Researcher: The target is an SH2 domain-containing protein from Gnathostomata: SPIASALPLCGTKELVLTWFVETQASLILHDGRFPTWFHGFISRQEAEDQLRDKTLGNFLIRLSEKAFGYILSYK

The starting binder is this nanobody, numbered sequentially: QVQLVESGGGLAQAGGSLRLSCAASGRTLSYFSVAWFRQPPGKEREFVAAGRPLGGELYYADSVKGRFTISRDNAKNTVYLQMNSLKPEDTAVYYCAASLSFYLTRLEYFDYWGQGTQVTVSS

Predicted complex (target, then binder):
């Protein structure tokens, strides 16, 4: 379909993105920057890949594409 | 919603320079990762340069490192690609992209894309 061939950002993901930018981003900044543990929108597989070479106790926080909230990923 | 529009493409001679611009509207890019990708004739779209938001790290493809510089001006909501020491191999359609993902070299992680601007480098 024409919509599929020019896919816009998914409606639910767009809502989460809007919620994050408008209400959350300023609250999690440290010294005007995102903390190194915050990875934004990444998949579960990508989070696992990022942690594979890390020592035990390493973690990251990522956004859900499906709901307002954060997902903790750890080694 | 973010709209991205590239400009500044055109014809250049080998060894020359061009500066591409990517104007954003709808939302500030301040919190977004930004990137440039390019599609050479007959090839797939490939990573060129990217930057994390808020003064974060910059990343470059090996083929452009030392020659291209990504930058942004948050006040103008605009991303730039300064291209120096141009080579015929740099001929491509150049695309600006933005994302709230910080995994920056893969095109599938970018949610917003411009329509592209053609760069042609003659020998």
């Amino acid at each position: 379909s024409p919509i599929a061939s020019a896919l816009p950002l998914c409606g639910t993901k767009e809502l989460v993105l809007t919620w994050f930018v408008e209400t959350q981003a300023s609250l999690i900044l440290h010294d005007g920057r995102f903390p190194t543990w915050f990875h934004g929108f990444i998949s579960r597989q990508e989070a696992e890949d990022q942690l594979r070479d890390k020592t035990l106790g390493n973690f990251l926080i990522r956004l859900s594409e499906k709901a307002f909230g954060y997902i903790l990923s750890y080694k | 919603q973010v709209q991205l529009v590239e400009s500044g493409g055109g014809l250049a001679q080998a060894g020359g320079s061009l500066r591409l611009s990517c104007a954003a509207s709808g939302r500030t890019l301040s919190y977004f990762s930004v990137a440039w990708f390019r599609q050479p004739p007959g090839k797939e779209r490939e990573f060129v340069a990217a930057g994390r938001p808020l003064g974060g790290e910059l990343y470059y493809a090996d083929s452009v490192k030392g020659r291209f510089t990504i930058s942004r001006d948050n006040a103008k909501n605009t991303v730039y690609l300064q291209m120096n020491s141009l080579k015929p191999e740099d001929t491509a359609v150049y695309y600006c992209a933005a994302s709230l993902s910080f995994y920056l070299t893969r095109l599938e992680y970018f949610d917003y894309w411009g329509q592209g601007t053609q760069v042609t480098v003659s020998s």

Modeller: Every structure and binding effect here is computed rather than measured.

Researcher: What does L54Q+S101W, in the binder's CDR2 and CDR3, do?

Modeller: It gives a large predicted loss. Originally, L54 rests against target L29, G32, R33 and F34, and S101 hydrogen-bonds to the backbone of target F41. The edited binder cannot be placed reliably, and neither edit can be singled out.

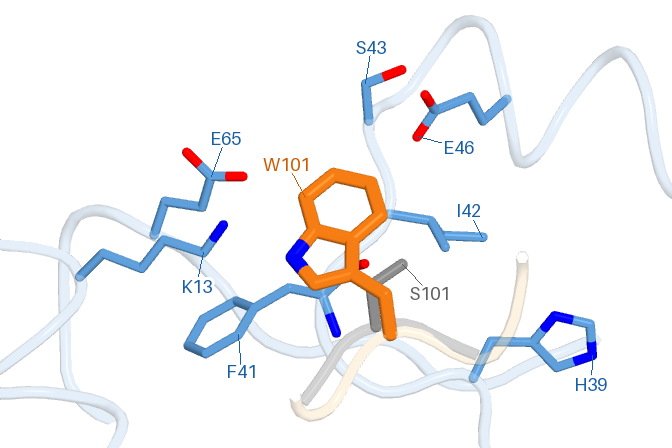
S101W near target K13, H39, F41 and E46, with the old side chain gray, the new one orange and target residues blue. Dashes in these pictures mark polar contacts in a single prediction; the text goes by what most predictions agree on, which may be fewer bonds.

Researcher: And F102Y, in CDR3?

Modeller: It is predicted to strengthen binding, and this design becomes the incumbent. The tyrosine keeps the backbone hydrogen bond and packing with target H39 but leaves target F34 and F38. Binder L54 trades contact with target L29 for a backbone hydrogen bond to R33. The added hydroxyl may favor a less hydrophobic setting for the ring.

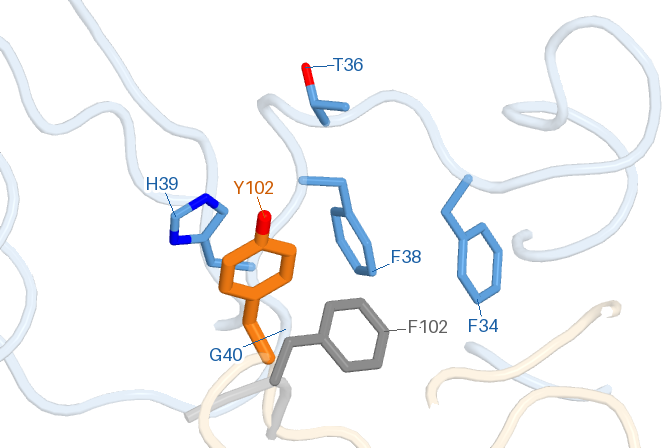
F102Y beside target F34, F38 and H39.

Researcher: What about Y109R, further along CDR3?

Modeller: That is expected to hurt. Tyrosine hydrogen-bonds to target E46, whereas arginine forms salt bridges with target E46 and E65 but approaches the positive K13. Binder L54 also loses its backbone bond to target R33. These costs may outweigh the new bridges in this design.

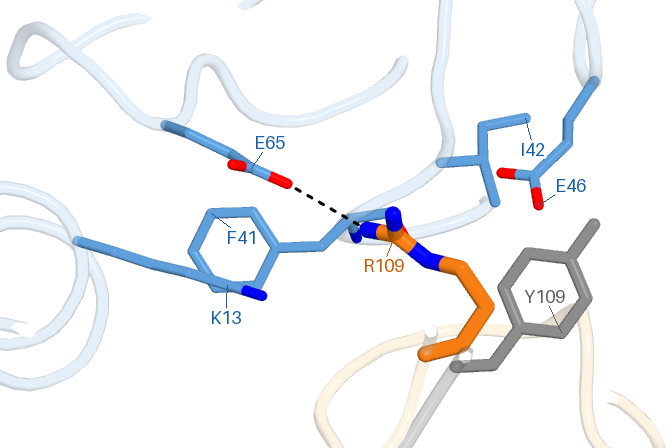
Y109R among target K13, E46 and E65.

Researcher: How does R27I+Y31F+Y109P fare?

Modeller: It is expected to reduce affinity sharply. In the incumbent's CDR1, R27 bonds with target T18 and E22, and Y31 lies against target V21, A25 and F34. No dependable pose emerges after the edits, which remove polar groups and may distort CDR3 through the proline.

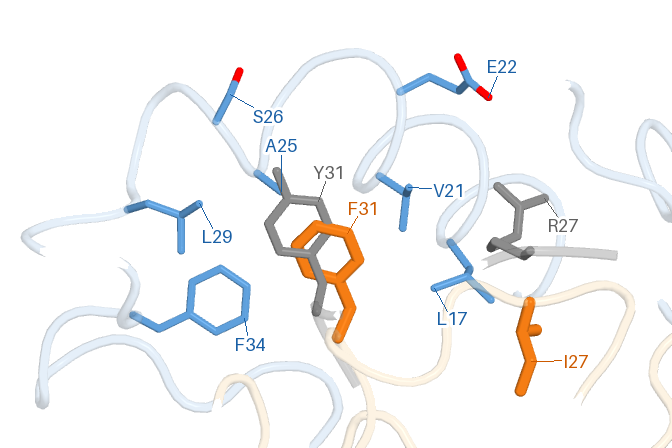
R27I and Y31F near target L17, V21, E22 and F34.

Researcher: What happens with Y103L, in CDR3?

Modeller: Binding is predicted to weaken. Leucine touches target I42, E46 and Q50, as tyrosine does. Despite added packing elsewhere, binder R27 loses its salt bridge to target E22 and binder Y109 its hydrogen bond to target E46, which may explain the decline.

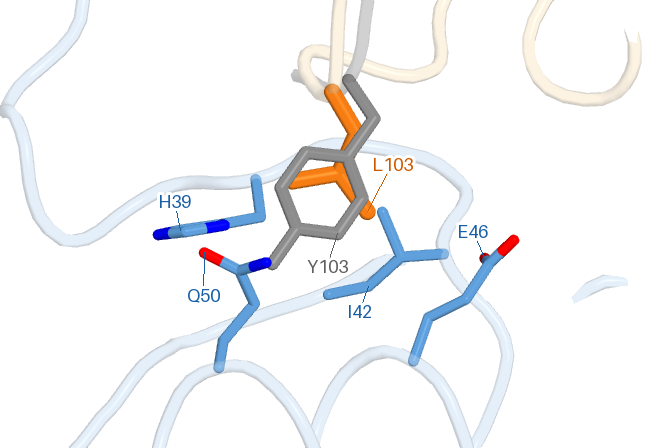
Y103L beside target I42, E46 and Q50.

Researcher: And G56R, in CDR2?

Modeller: The predicted loss is large. Glycine only grazes target R33, and arginine finds no lasting partner. Nearby binder L54 loses its hold on target R33 and F34. The loop may need glycine's flexibility, or a positive charge may be unwelcome near R33.

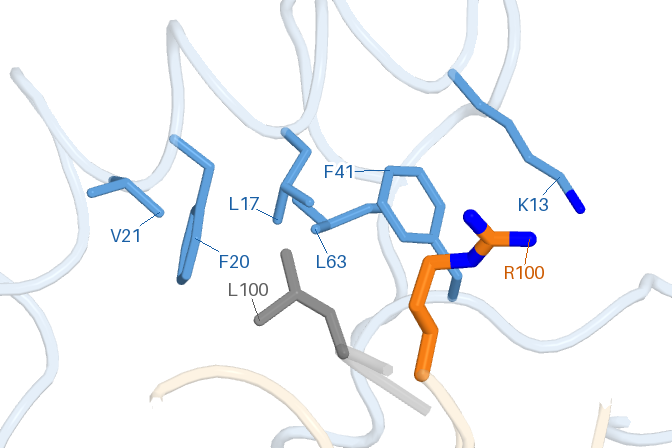
L100R is shown among target K13, L17, F20 and F41.

Researcher: Taking things in order, L100R+Y103F, both in CDR3, comes just before that G56R design. How does it fare?

Modeller: It is expected to hurt badly, so neither design is carried forward. L100 normally nestles among target L17, F20 and F41, where a charge would probably be costly. Y103F also removes a hydroxyl beside target E46 and Q50, and without a trustworthy pose the cause stays uncertain.

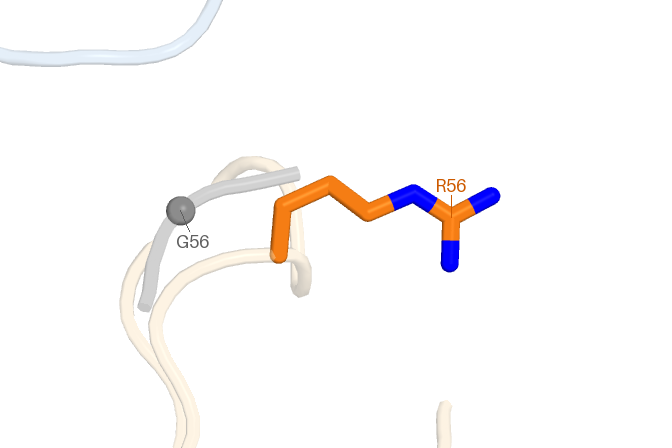
G56R, with the old binder laid onto the new pose and no target residue close enough to draw.

Researcher: What does G55L do in CDR2?

Modeller: It is predicted to weaken binding. Glycine's backbone hydrogen bond to target R33 disappears, and leucine merely brushes G32 and R33. Binder L54 also lets go of target R33 and F34, suggesting that this turn accommodates a side chain poorly.

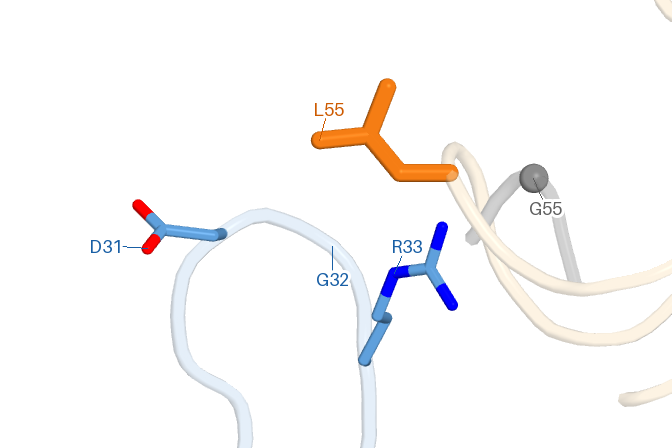
G55L beside target D31, G32 and R33.

Researcher: And Y103L+R106K, both in CDR3?

Modeller: That is a predicted gain, and both edits join F102Y in the incumbent. L103 keeps the packing on target I42, E46 and Q50, while neither residue at binder position 106 holds a steady contact. Since Y103L alone is expected to hurt, R106K appears to make the difference, though its contacts do not show why.

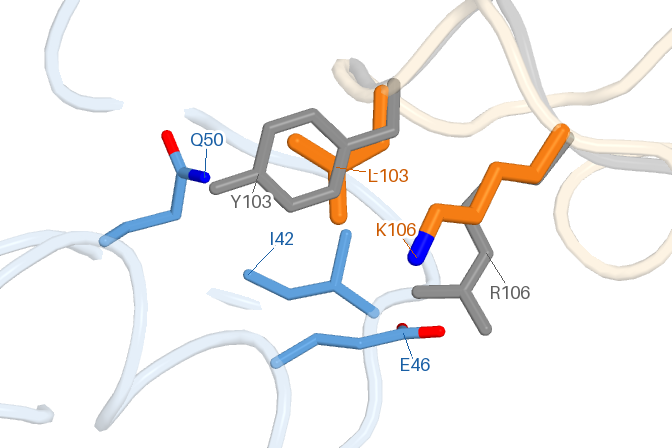
Y103L and R106K with target I42, E46 and Q50.

Researcher: What about R27Y+Y31L+L54I, across CDR1 and CDR2?

Modeller: The combination is expected to reduce affinity. Y27 keeps the hydrogen bond to target T18, and both new CDR1 residues add packing. However, I54 only skims target G32 and R33, losing leucine's backbone bond and F34 contact. Branching near the backbone may fit poorly, but that edit is not isolated.

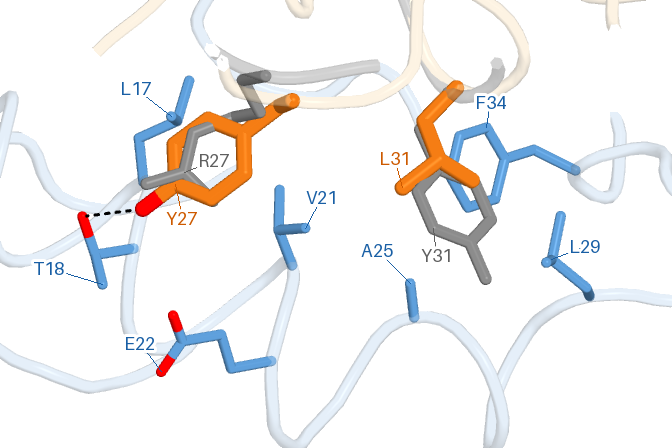
R27Y and Y31L along target T18, V21, A25 and F34.

Researcher: How does L58T+Y109R+F110Y compare?

Modeller: It is expected to enhance affinity, and all three edits enter the incumbent. Where Y109 only leans on target E46, R109 bridges to E46 and E65 and lies against F41 and I42, though still near target K13. Binder K106 now pairs with E46 too. Binder positions 58, in CDR2, and 110, in CDR3, make no stable contact before or after. Given the earlier predicted loss with Y109R, any benefit from arginine seems to depend on the surrounding sequence.

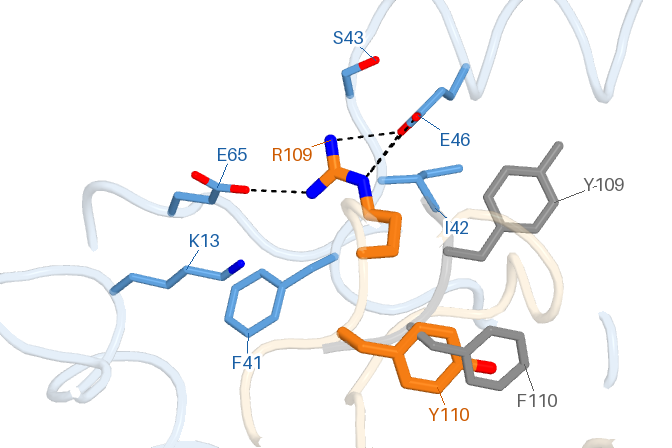
Y109R and F110Y with target K13, F41, I42, E46 and E65.

Researcher: And L54W+G56R+L100F?

Modeller: Binding is predicted to weaken greatly. F100 reaches additional target residues, including F38 and L63, and R56 meets target R33. But W54 gives up target R33 and F34, and binder R27 loses its bridge to target E22. The extra bulk may shift the whole binder.

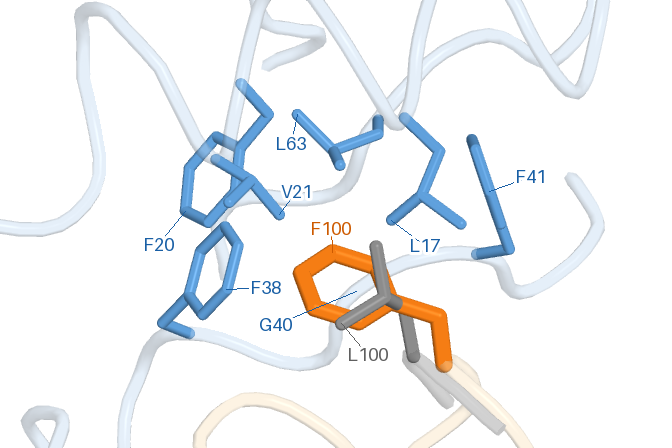
L100F among target L17, F20, F38, F41 and L63.

Researcher: What comes of P53A+L100S+Y112F?

Modeller: A large predicted loss, with no credible placement of the binder. In the incumbent, P53 touches target F34, L100 sits against target L17, V21 and F41, and Y112 hydrogen-bonds to target E14. Trimming hydrophobic surface and removing that hydroxyl could each contribute.

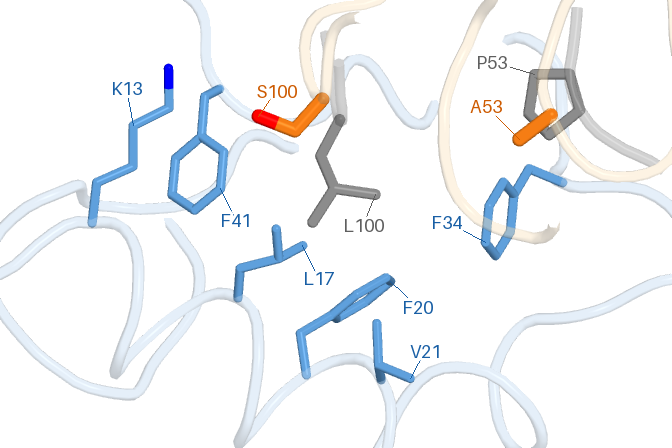
P53A and L100S near target L17, V21, F34 and F41.

Researcher: What about L54F+Y102F?

Modeller: It is expected to hurt considerably. F102 regains target F34 and F38 and keeps its bond to H39. F54 contacts target L29 and F34, but binder positions 54 and 55 both lose their backbone bonds to target R33. Added aromatic packing apparently does not compensate.

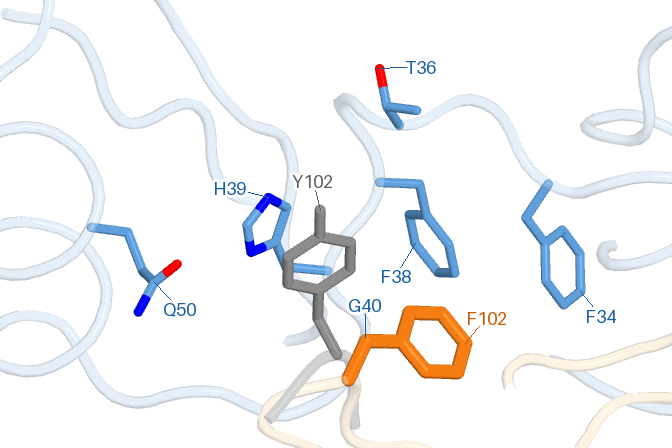
Y102F beside target F34, F38, H39 and G40.

Researcher: And Y102F+L103Y+R109Y, restoring three starting CDR3 residues?

Modeller: That is predicted to weaken binding substantially. Y103 adds a hydrogen bond to target Q50, but F102 loses the backbone bond to target H39, and Y109 cannot form arginine's salt bridges with target E46 and E65. Either loss may matter.

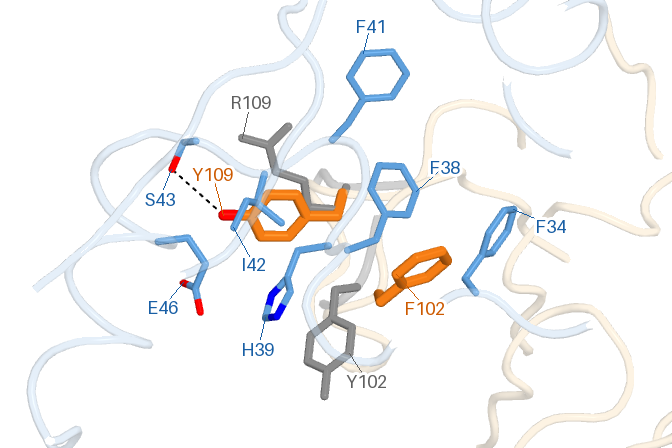
Y102F and R109Y with target F34, H39, F41 and E46.

Researcher: How does Y31F+L54D+R109L fare?

Modeller: It is expected to reduce affinity markedly. F31 adds contact with target L29, but D54 scarcely reaches target G32 and R33, and L109 touches target E46 with no salt bridges. A charge near target F34 and a hydrocarbon beside the glutamates both look mismatched.

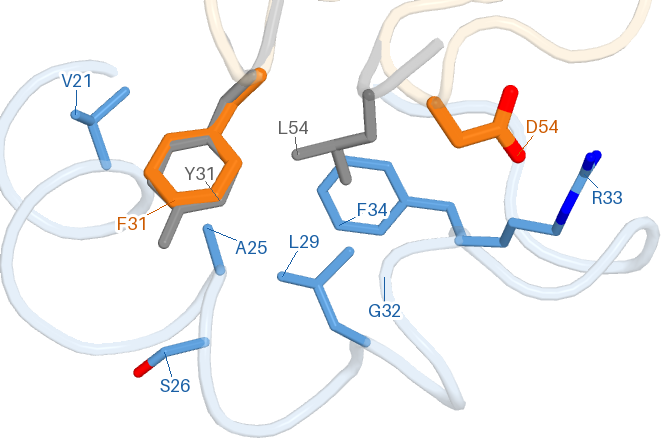
Y31F and L54D near target V21, L29, R33 and F34.

Researcher: What does G56R alone do on this incumbent?

Modeller: It again brings a large predicted loss. Glycine's faint contact with target R33 gives way to no stable contact, and binder L54 detaches from target R33 and F34. The repetition suggests that arginine disturbs the CDR2 turn.

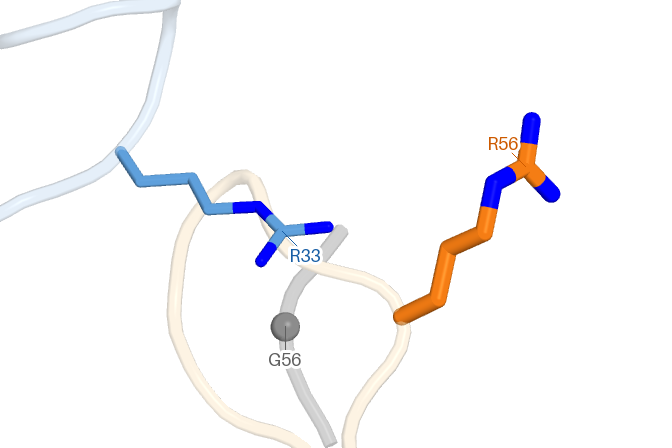
G56R beside target R33.

Researcher: Which design is best overall?

Modeller: The one carrying L58T+F102Y+Y103L+R106K+Y109R+F110Y, a large predicted gain over the start with a confidently modelled interface: QVQLVESGGGLAQAGGSLRLSCAASGRTLSYFSVAWFRQPPGKEREFVAAGRPLGGETYYADSVKGRFTISRDNAKNTVYLQMNSLKPEDTAVYYCAASLSYLLTKLERYDYWGQGTQVTVSS

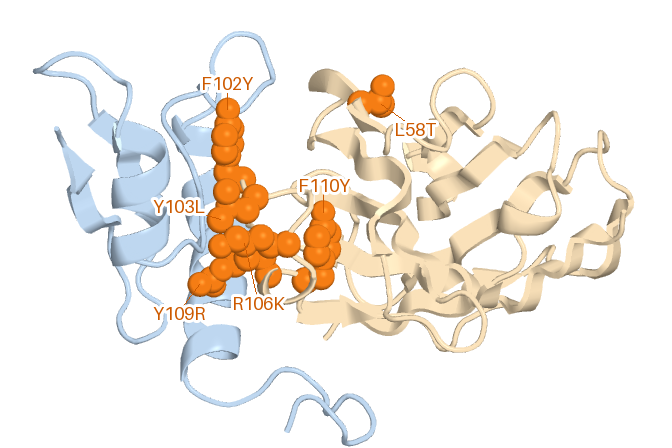
The final complex, with the target pale blue, the binder pale orange and side chains that differ from the start as orange spheres.

Researcher: What does this target want from a binder?

Modeller: The predictions favor a CDR3 that pairs its backbone with target H39 and F41, with leucine at binder position 100 for the hydrophobic patch and tyrosine at 102. They favor binder L103, K106 and R109 around target E46 in combination, although Y103L and Y109R are each expected to hurt alone.

In CDR2, they favor L54 followed by two glycines against the target's G32 to F34 loop. The best design also retains binder R27 and D111 for salt bridges to target E22 and K13, and the binder aromatics Y31, F32 and Y112 along the target helix.

They argue against bulk at binder positions 55 and 56. Every design replacing L54 or L100 also shows a predicted loss, though always alongside other edits, so extra packing looks like a poor trade for the backbone bonds and salt bridges already in place.